A binder for this site has to cover nonpolar side chains on a set of strands while accommodating the charges and exposed backbone of the surrounding loops. The target is an AA1-like domain-containing protein from the fungal family Chaetomiaceae, and the binder is a 94-residue minibinder.

Target sequence: MYLYSIIVSLLGLTHLADAARRPKPWEITRLTTFSPTGRPGDSPWSVINITISDPNDSTVSPTICVGKWTWEELPYGKVNACSEVPGGQWAFSMLESDSENPSPTVNFRLRFELRKTDRRYMGTAKFDWDNLSGLCSASGFCSFGLKEEKTPFPVSWYRVHN

Starting binder: SKAEKEAEEIKKKIKKAKTKKEAKKLLRKLIKITDEDKSEPVQIKALGVFALIIKALNGEKPNKDVDFSDLSDKQKIPQYKKAKAKGIMVLHQE

Predicted starting complex, target first:
Amino acid sequence: MYLYSIIVSLLGLTHLADAARRPKPWEITRLTTFSPTGRPGDSPWSVINITISDPNDSTVSPTICVGKWTWEELPYGKVNACSEVPGGQWAFSMLESDSENPSPTVNFRLRFELRKTDRRYMGTAKFDWDNLSGLCSASGFCSFGLKEEKTPFPVSWYRVHN
Amino acid sequence: SKAEKEAEEIKKKIKKAKTKKEAKKLLRKLIKITDEDKSEPVQIKALGVFALIIKALNGEKPNKDVDFSDLSDKQKIPQYKKAKAKGIMVLHQE
């Protein structure tokens, strides 16, 4: 009885330890896009704002990533450094959606990079009407954001090996 | 073209629409028309119709055309793409 209970407890403990060591996806806790009216004389700037964190590493703080573009120079492939935080350097780029009707504010992909000392990690996620919602003003200014029920949004990542 | 004529008929109907349900029905039809005919004349015509449907869905009266005369035809294409993408998003919202 006692020996059997010890064996069962040790097996259960090793399973918990294995589960605790499994890497977790990165988490996006906020994502917003903004589309200006598009009229001559109004601001031409579109903006994306993302808050992302690595729950596997408490030494790396969440960061804020911001990108800006105009309609004449779409944001695809441009690498943006995110706000400096202790423990790592975040960057992101927007990728064009491969689905019908791509849009840098409502139908796009994001690719994130996290660089720590001598290690580099990458992750990509897709955003569209399944995980975004939003509103437009009468003047044509539009704001979209990650749905509350999809937040935190997981971003699967992998280590880039040199 | 036939797609331009269909878009114009949708425009007439949206100006008389009284419910968001009617506006969404017209939105689905316009998306189908513009998926099937991607020519620039259709896109330019559809921009004005998308704009009216979006106004109706925002609770505004869609009884007057949205003025795009300050834009060249080339400048209207990005506006059309934005309006269509928003329309698709609205249809996926419940």
């Amino acid at each position: 009885m006692y020996l059997y209970s010890i064996i069962v407890s040790l097996l259960g403990l090793t399973h918990l330890a294995d589960a605790a060591r499994r890497p977790k996806p990165w988490e996006i806790t906020r994502l917003t896009t903004f589309s200006p009216t598009g009229r001559p004389g109004d601001s031409p700037w579109s903006v994306i704002n993302i808050t992302i964190s690595d729950p596997n590493d408490s030494t790396v703080s969440p960061t804020i990533c911001v990108g800006k573009w105009t309609w004449e120079e779409l944001p695809y492939g441009k690498v943006n450094a995110c706000s400096e935080v202790p423990g790592g350097q975040w960057a992101f780029s927007m990728l064009e959606s491969d689905s019908e009707n791509p849009s840098p504010t409502v139908n796009f992909r994001l690719r994130f990079e996290l660089r720590k000392t001598d290690r580099r990690y990458m992750g990509t996620a897709k955003f569209d009407w399944d995980n975004l919602s939003g509103l437009c003003s009468a003047s044509g200014f539009c704001s979209f954001g990650l749905k509350e029920e999809k937040t935190p949004f997981p971003v699967s990542w992998y280590r880039v090996h040199n | 073209s036939k797609a331009e004529k269909e878009a114009e008929e949708i425009k007439k109907k949206i100006k008389k629409a009284k419910t968001k349900k009617e506006a969404k029905k017209l939105l689905r039809k316009l998306i189908k028309i513009t998926d099937e005919d991607k020519s620039e004349p259709v896109q330019i015509k559809a921009l004005g119709v998308f704009a009216l449907i979006i106004k109706a869905l925002n609770g505004e009266k869609p009884n007057k055309d949205v003025d795009f005369s300050d834009l060249s035809d080339k400048q209207k294409i990005p506006q059309y793409k934005k309006a269509k993408a928003k329309g698709i998003m609205v249809l996926h919202q419940e």

All structures and binding outcomes here are computed, and none has been measured.

In the starting model, the binder's fourth helix supplies much of the interface. Its K82 hydrogen-bonds to the backbone of target P36 and G140, K86 lies against target C136, C142 and F144, and M89 rests among target V106, W129, L132, S133 and F144. A binder loop meets target R39 and P40. Each round makes substitutions in the baseline, the best design so far, and is compared with it.

Round 1 changes K to F at position 82 and Q to Y at position 93, both in the fourth helix. Predicted binding is weaker. The variant cannot be placed reliably on the target, so its contacts are unknown. Phenylalanine cannot donate the hydrogen bonds that K82 makes, and tyrosine adds bulk beside target S133. Either could be responsible.

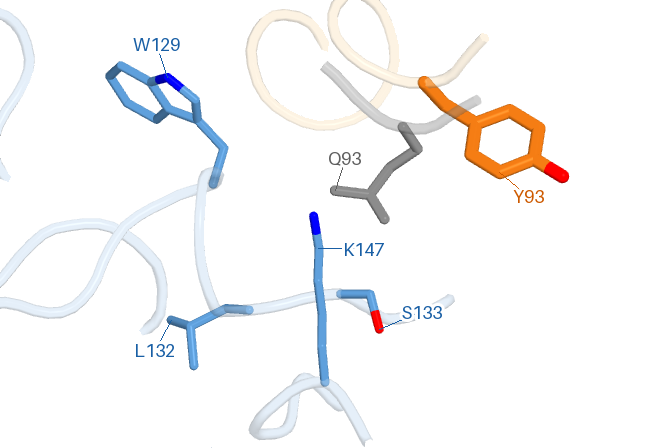
Q to Y at position 93, overlaid on the earlier pose near target W129, L132, S133 and K147, with the old side chain gray, the new one orange and target residues blue. Each close-up shows one of several predicted models, with close polar atoms joined by dashes; the text follows the consensus of the predictions, so the two can differ.

Round 2 pairs F to I at position 68 with K to F at position 82. The pair is expected to hurt, and again no dependable binding geometry emerges. The binder gives up both the loop ring lying against target R39 and the lysine's amino group. Two setbacks sharing F82 cast suspicion on it without isolating it.

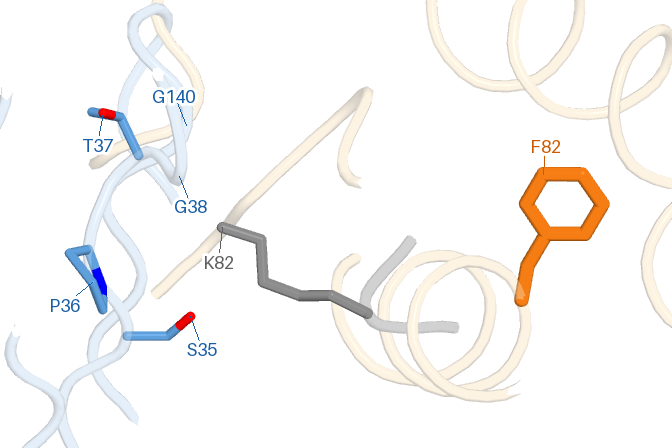
K to F at position 82, overlaid on the earlier pose near target S35, P36, T37, G38 and G140.

Round 3 substitutes K to R at positions 82 and 84. The variant comes out behind in the prediction, with its placement uncertain. Both charges survive, so charge alone seems insufficient. Arginine's broad, flat tip may fit poorly at the backbone site of K82, or where K84 touches target N101. The starting design remains the baseline.

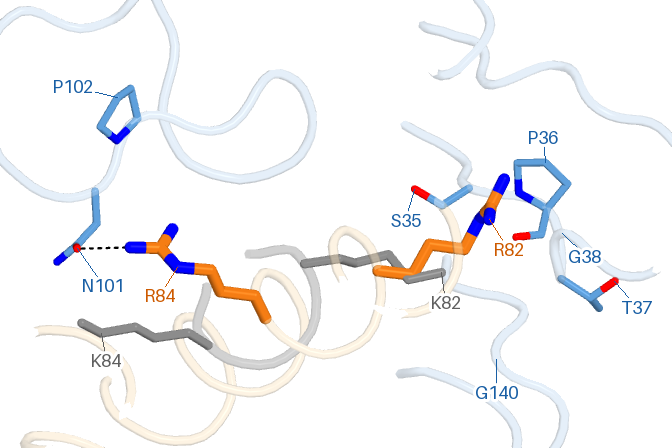
K to R at positions 82 and 84, with target S35 through G38, N101, P102 and G140.

Round 4 changes K to W at position 86, in the fourth helix. Predicted binding is much stronger. Tryptophan keeps the contacts with target C136 and F144, though not C142, and this nonpolar patch probably suits an aromatic ring better than a charged chain. Elsewhere, binder I54 gains target S137 and A138 and binder L71 gains R39, while M89 loses L132 and Q93 loses S133. This variant becomes the baseline.

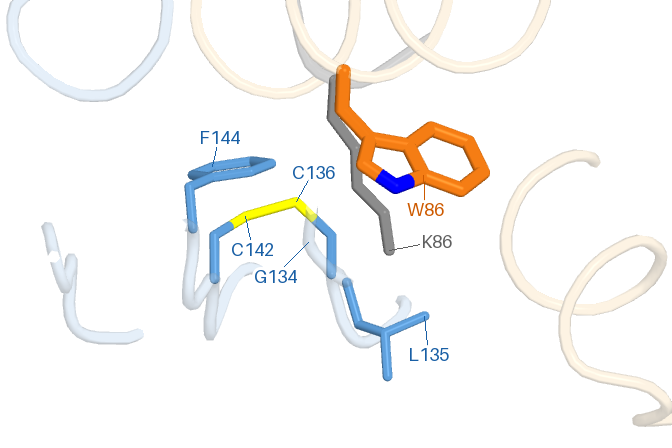
K to W at position 86, with target G134, L135, C136, C142 and F144.

In round 5, D to S at position 35 leaves predicted binding about the same. The aspartate, in the second helix, sits near the like charge of target E100, whereas serine makes no lasting contact. Any repulsion there appears to cost little, and D35 stays.

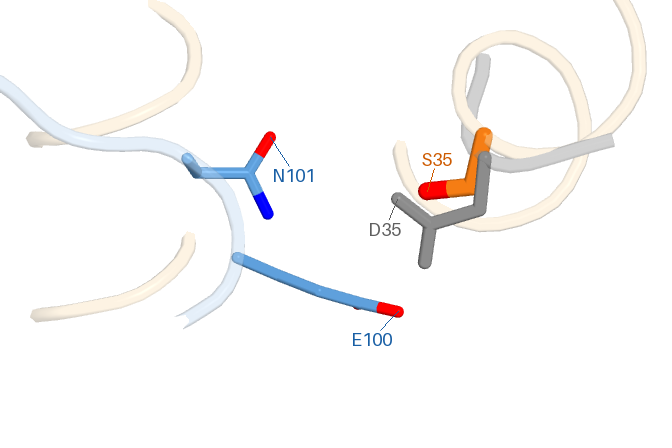
D to S at position 35, with target E100 and N101.

Round 6 tries A to M at position 85, which is predicted to be harmful. This fourth-helix alanine only grazes target S103, V106 and W129. Methionine reaches N101, V106, N107 and W129, but binder I88 loses N101 and M89 loses V106. The longer chain seems to gain its contacts at its neighbors' expense, and it is dropped.

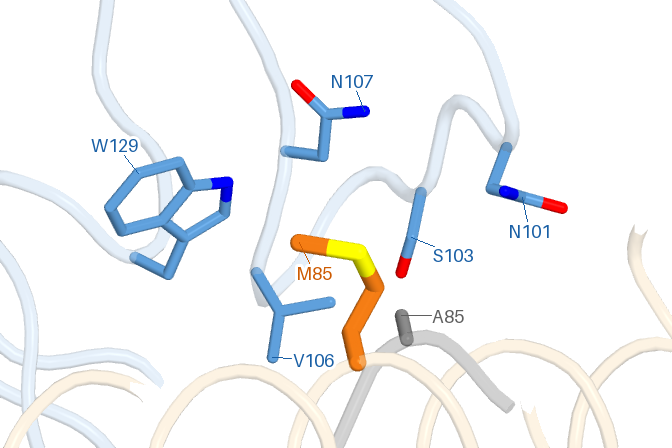
A to M at position 85, with target N101, S103, V106, N107 and W129.

Round 7 makes the substitution Q to H at position 79, also in the fourth helix. It comes out behind in the prediction. Histidine preserves glutamine's hydrogen bond to the backbone of target T37 and also leans against that residue, so the contacts do not explain the decline. Q79 stays.

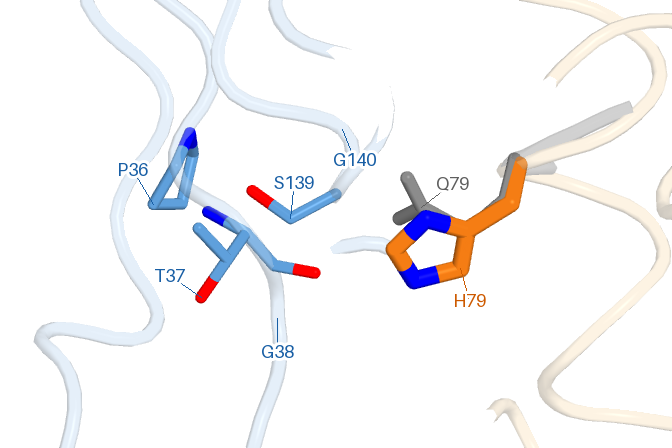
Q to H at position 79, with target P36, T37, G38, S139 and G140.

Round 8 combines W to F at position 86 with I to V at position 88. Together they are expected to help. Phenylalanine holds target C136 and F144 and adds L135, while valine keeps W129 but lets go of N101. Binder M89 regains target L132 and loses G134, I54 loses C136, and K82 loses a contact with S35. Smaller side chains may seat the helix better, though neither can take the credit alone. Both enter the baseline.

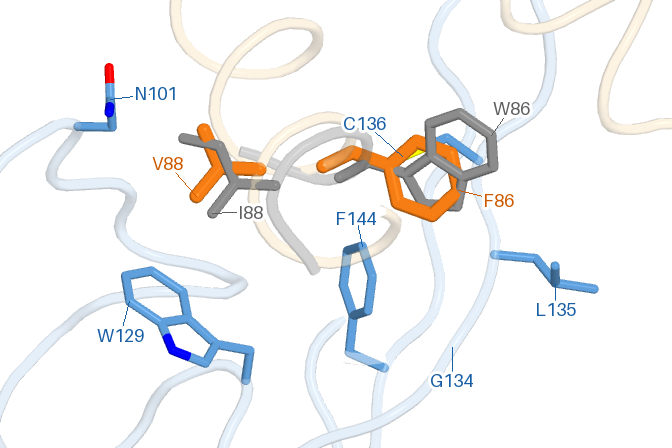
W to F at position 86 and I to V at position 88, with target N101, W129, G134, L135, C136 and F144.

Round 9 brings A to V at position 51 and F to H at position 68. The combination is predicted to be harmless, with no clear gain. In the third helix, valine firms up a marginal contact with target A138, which binder I54 then loses. In the loop, histidine hydrogen-bonds to target R39 where phenylalanine lay against it. These look like even trades, and neither is kept.

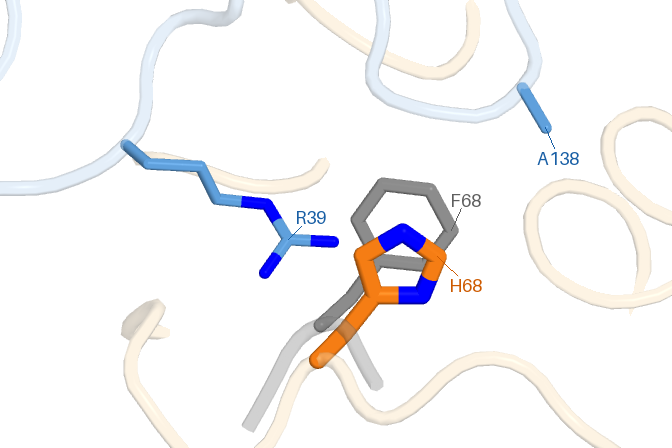
F to H at position 68, with target R39 and A138.

With Q to I at position 93 in round 10, predicted binding is weaker. In the current baseline, this glutamine near the binder's C terminus hydrogen-bonds to the backbone of target W129 and L132. Isoleucine has no polar group to replace those bonds and finds no stable contact, which likely accounts for the loss.

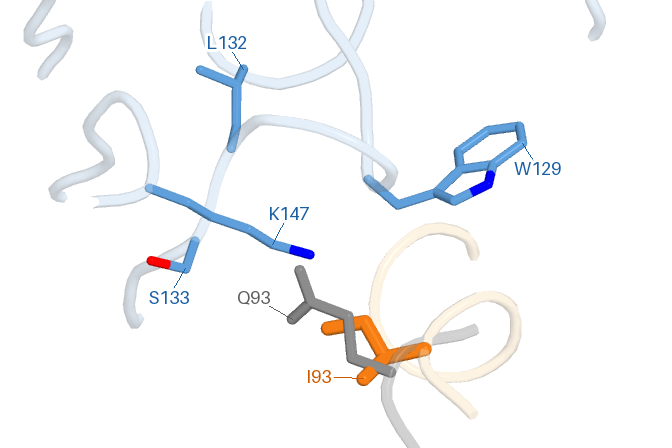
Q to I at position 93, with target W129, L132, S133 and K147.

Round 11 changes A to F at position 85, and the variant comes out far behind in the prediction. Where alanine skims target N101, S103 and V106, the ring presses against V106, N107, D128 and W129. Binder K84 loses target N101, V88 loses W129 and I54 loses S137. New contacts elsewhere, including a salt bridge from binder K38 to target E100, do not compensate. The ring plausibly wedges the helix out of position, so alanine stays.

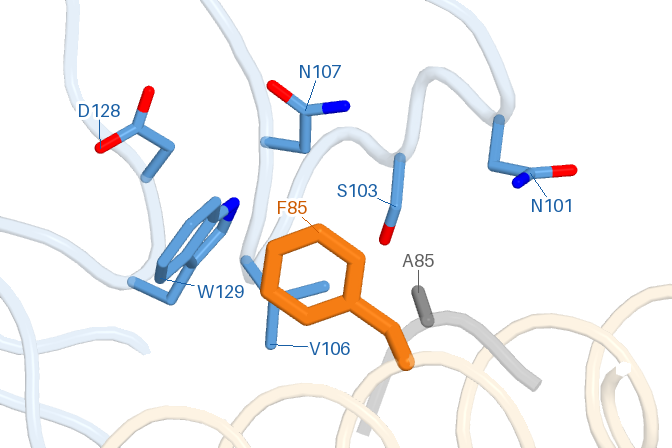
A to F at position 85, with target N101, S103, V106, N107, D128 and W129.

Round 12 substitutes D to E at position 70, in the binder loop. Predicted binding is stronger. Aspartate forms a salt bridge with target R39, whereas the longer glutamate rests against P40. Binder Q79 gains a hydrogen bond to the backbone of target P36 and A85 settles onto V106, while M89 loses S133. A small shift in seating may outweigh the lost salt bridge. E70 joins the baseline.

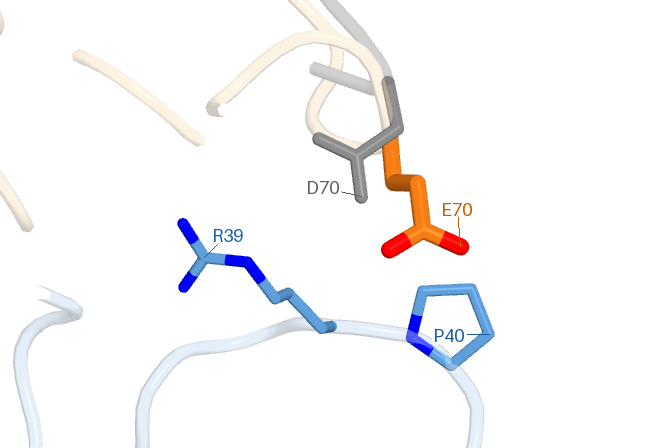
D to E at position 70, with target R39 and P40.

In round 13, A to E at position 85 is expected to hurt. Glutamate keeps alanine's contact with target V106 and adds N107. Binder M89, however, trades V106 for S133, and Q93 loses its hydrogen bond to the W129 backbone. Crowding again seems likely, perhaps compounded by a charge beside nonpolar V106.

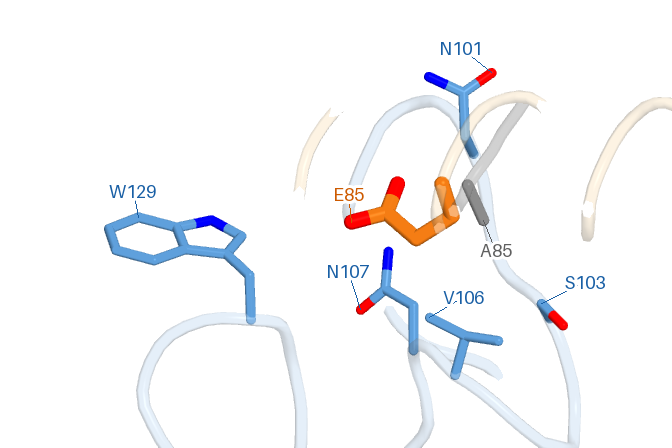
A to E at position 85, with target N101, S103, V106, N107 and W129.

Round 14 joins F to S at position 68 and F to M at position 86. Predicted binding is much weaker, and the model offers no trustworthy arrangement of the complex. Two rings disappear at once, one from target R39 and one from L135, C136 and F144, so this round cannot apportion the damage.

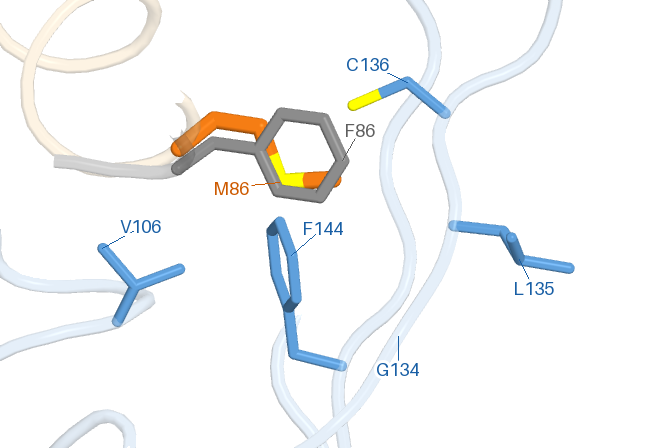
F to M at position 86, with target V106, G134, L135, C136 and F144.

Round 15 tries A to K at position 85, which is predicted to be very harmful. Alanine fits against target V106, but the lysine variant has no reliable placement to inspect. Nonpolar, aromatic, acidic and basic replacements have now all fallen behind here, pointing to size as the shared problem. The baseline is unchanged.

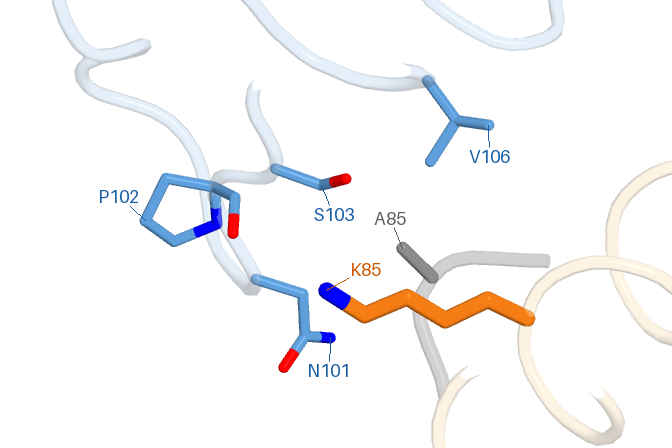
A to K at position 85, with target N101, P102, S103 and V106.

Round 16 changes P to W at position 78 and Q to T at position 79, both in the fourth helix. The prediction is essentially level. Tryptophan lies against target P36 and W71, where proline only brushes W71. The shorter threonine forfeits glutamine's hydrogen bonds to the P36 and T37 backbone. Binder F68 and M89 gain target S139 and S133, while K82 and A85 lose contacts with G140 and V106. Gains and losses may cancel, and the pair is set aside.

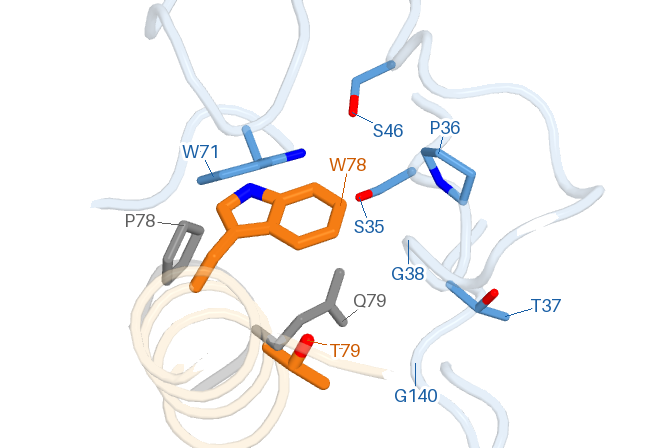
P to W at position 78 and Q to T at position 79, with target S35 through G38, S46, W71 and G140.

Round 17 takes F to M at position 86 alone. It comes out far behind in the prediction. Methionine retains target C136 and F144 but misses L135. Binder A85 loses target V106, M89 loses L132, and Q93 loses its bond to the W129 backbone. This substitution could by itself account for much of round 14's decline. Since lysine and methionine both trail aromatic residues here, a rigid ring seems to matter beyond nonpolar character.

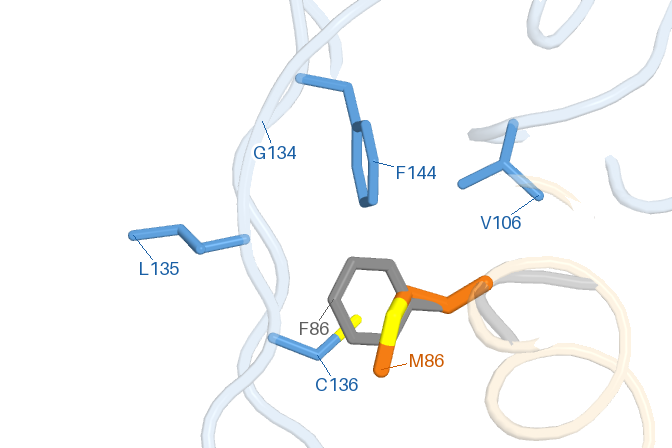
F to M at position 86, with target V106, G134, L135, C136 and F144.

Round 18 shortens I to V at position 54, in the third helix. Predicted binding hardly changes. Valine keeps isoleucine's contact with target A138 and adds S137, suggesting that either branched side chain serves. I54 stays.

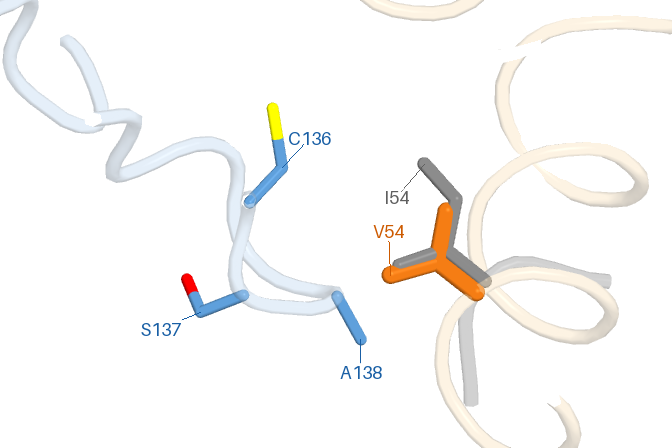
I to V at position 54, with target C136, S137 and A138.

The best design overall is the baseline from round 12. Relative to the start, it carries D to E at position 70, K to F at position 86 and I to V at position 88. Its predicted binding is much stronger, and its interface is modelled with confidence.

Final binder: SKAEKEAEEIKKKIKKAKTKKEAKKLLRKLIKITDEDKSEPVQIKALGVFALIIKALNGEKPNKDVDFSELSDKQKIPQYKKAKAFGVMVLHQE

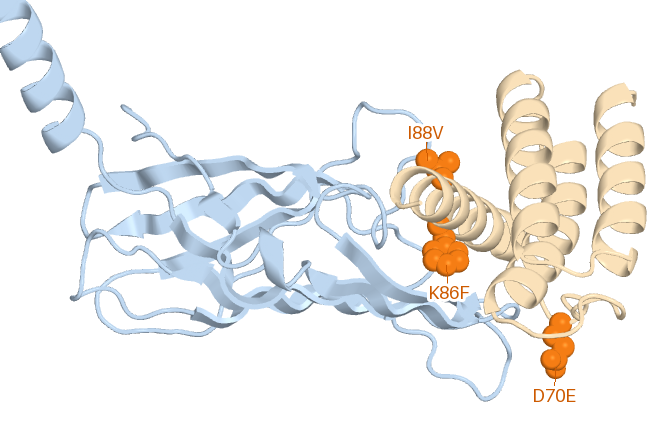
The final complex, with the target pale blue, the binder pale orange and side chains that differ from the start as orange spheres.

Against this target, the predictions favor a fourth helix with an aromatic ring at position 86, set on target L135, C136 and F144. The best design uses phenylalanine there, introduced together with V88. Position 85 does best as a small alanine against target V106, leaving M89 room to cover V106, W129, L132 and F144.

Around this core, the models favor polar side chains that reach the target's backbone: Q93 for W129 and L132, Q79 for P36 and T37, and probably K82 for P36 and G140, although that lysine is never replaced alone. In the binder loop, glutamate is preferred to aspartate at position 70, beside target P40. Positions 35 and 54 tolerate the modest changes tried.

The predictions argue against bulk at position 85, lysine or methionine at 86, histidine at 79 and isoleucine at 93. They also caution against enlarging a side chain for extra contacts when its neighbors lose theirs as a result.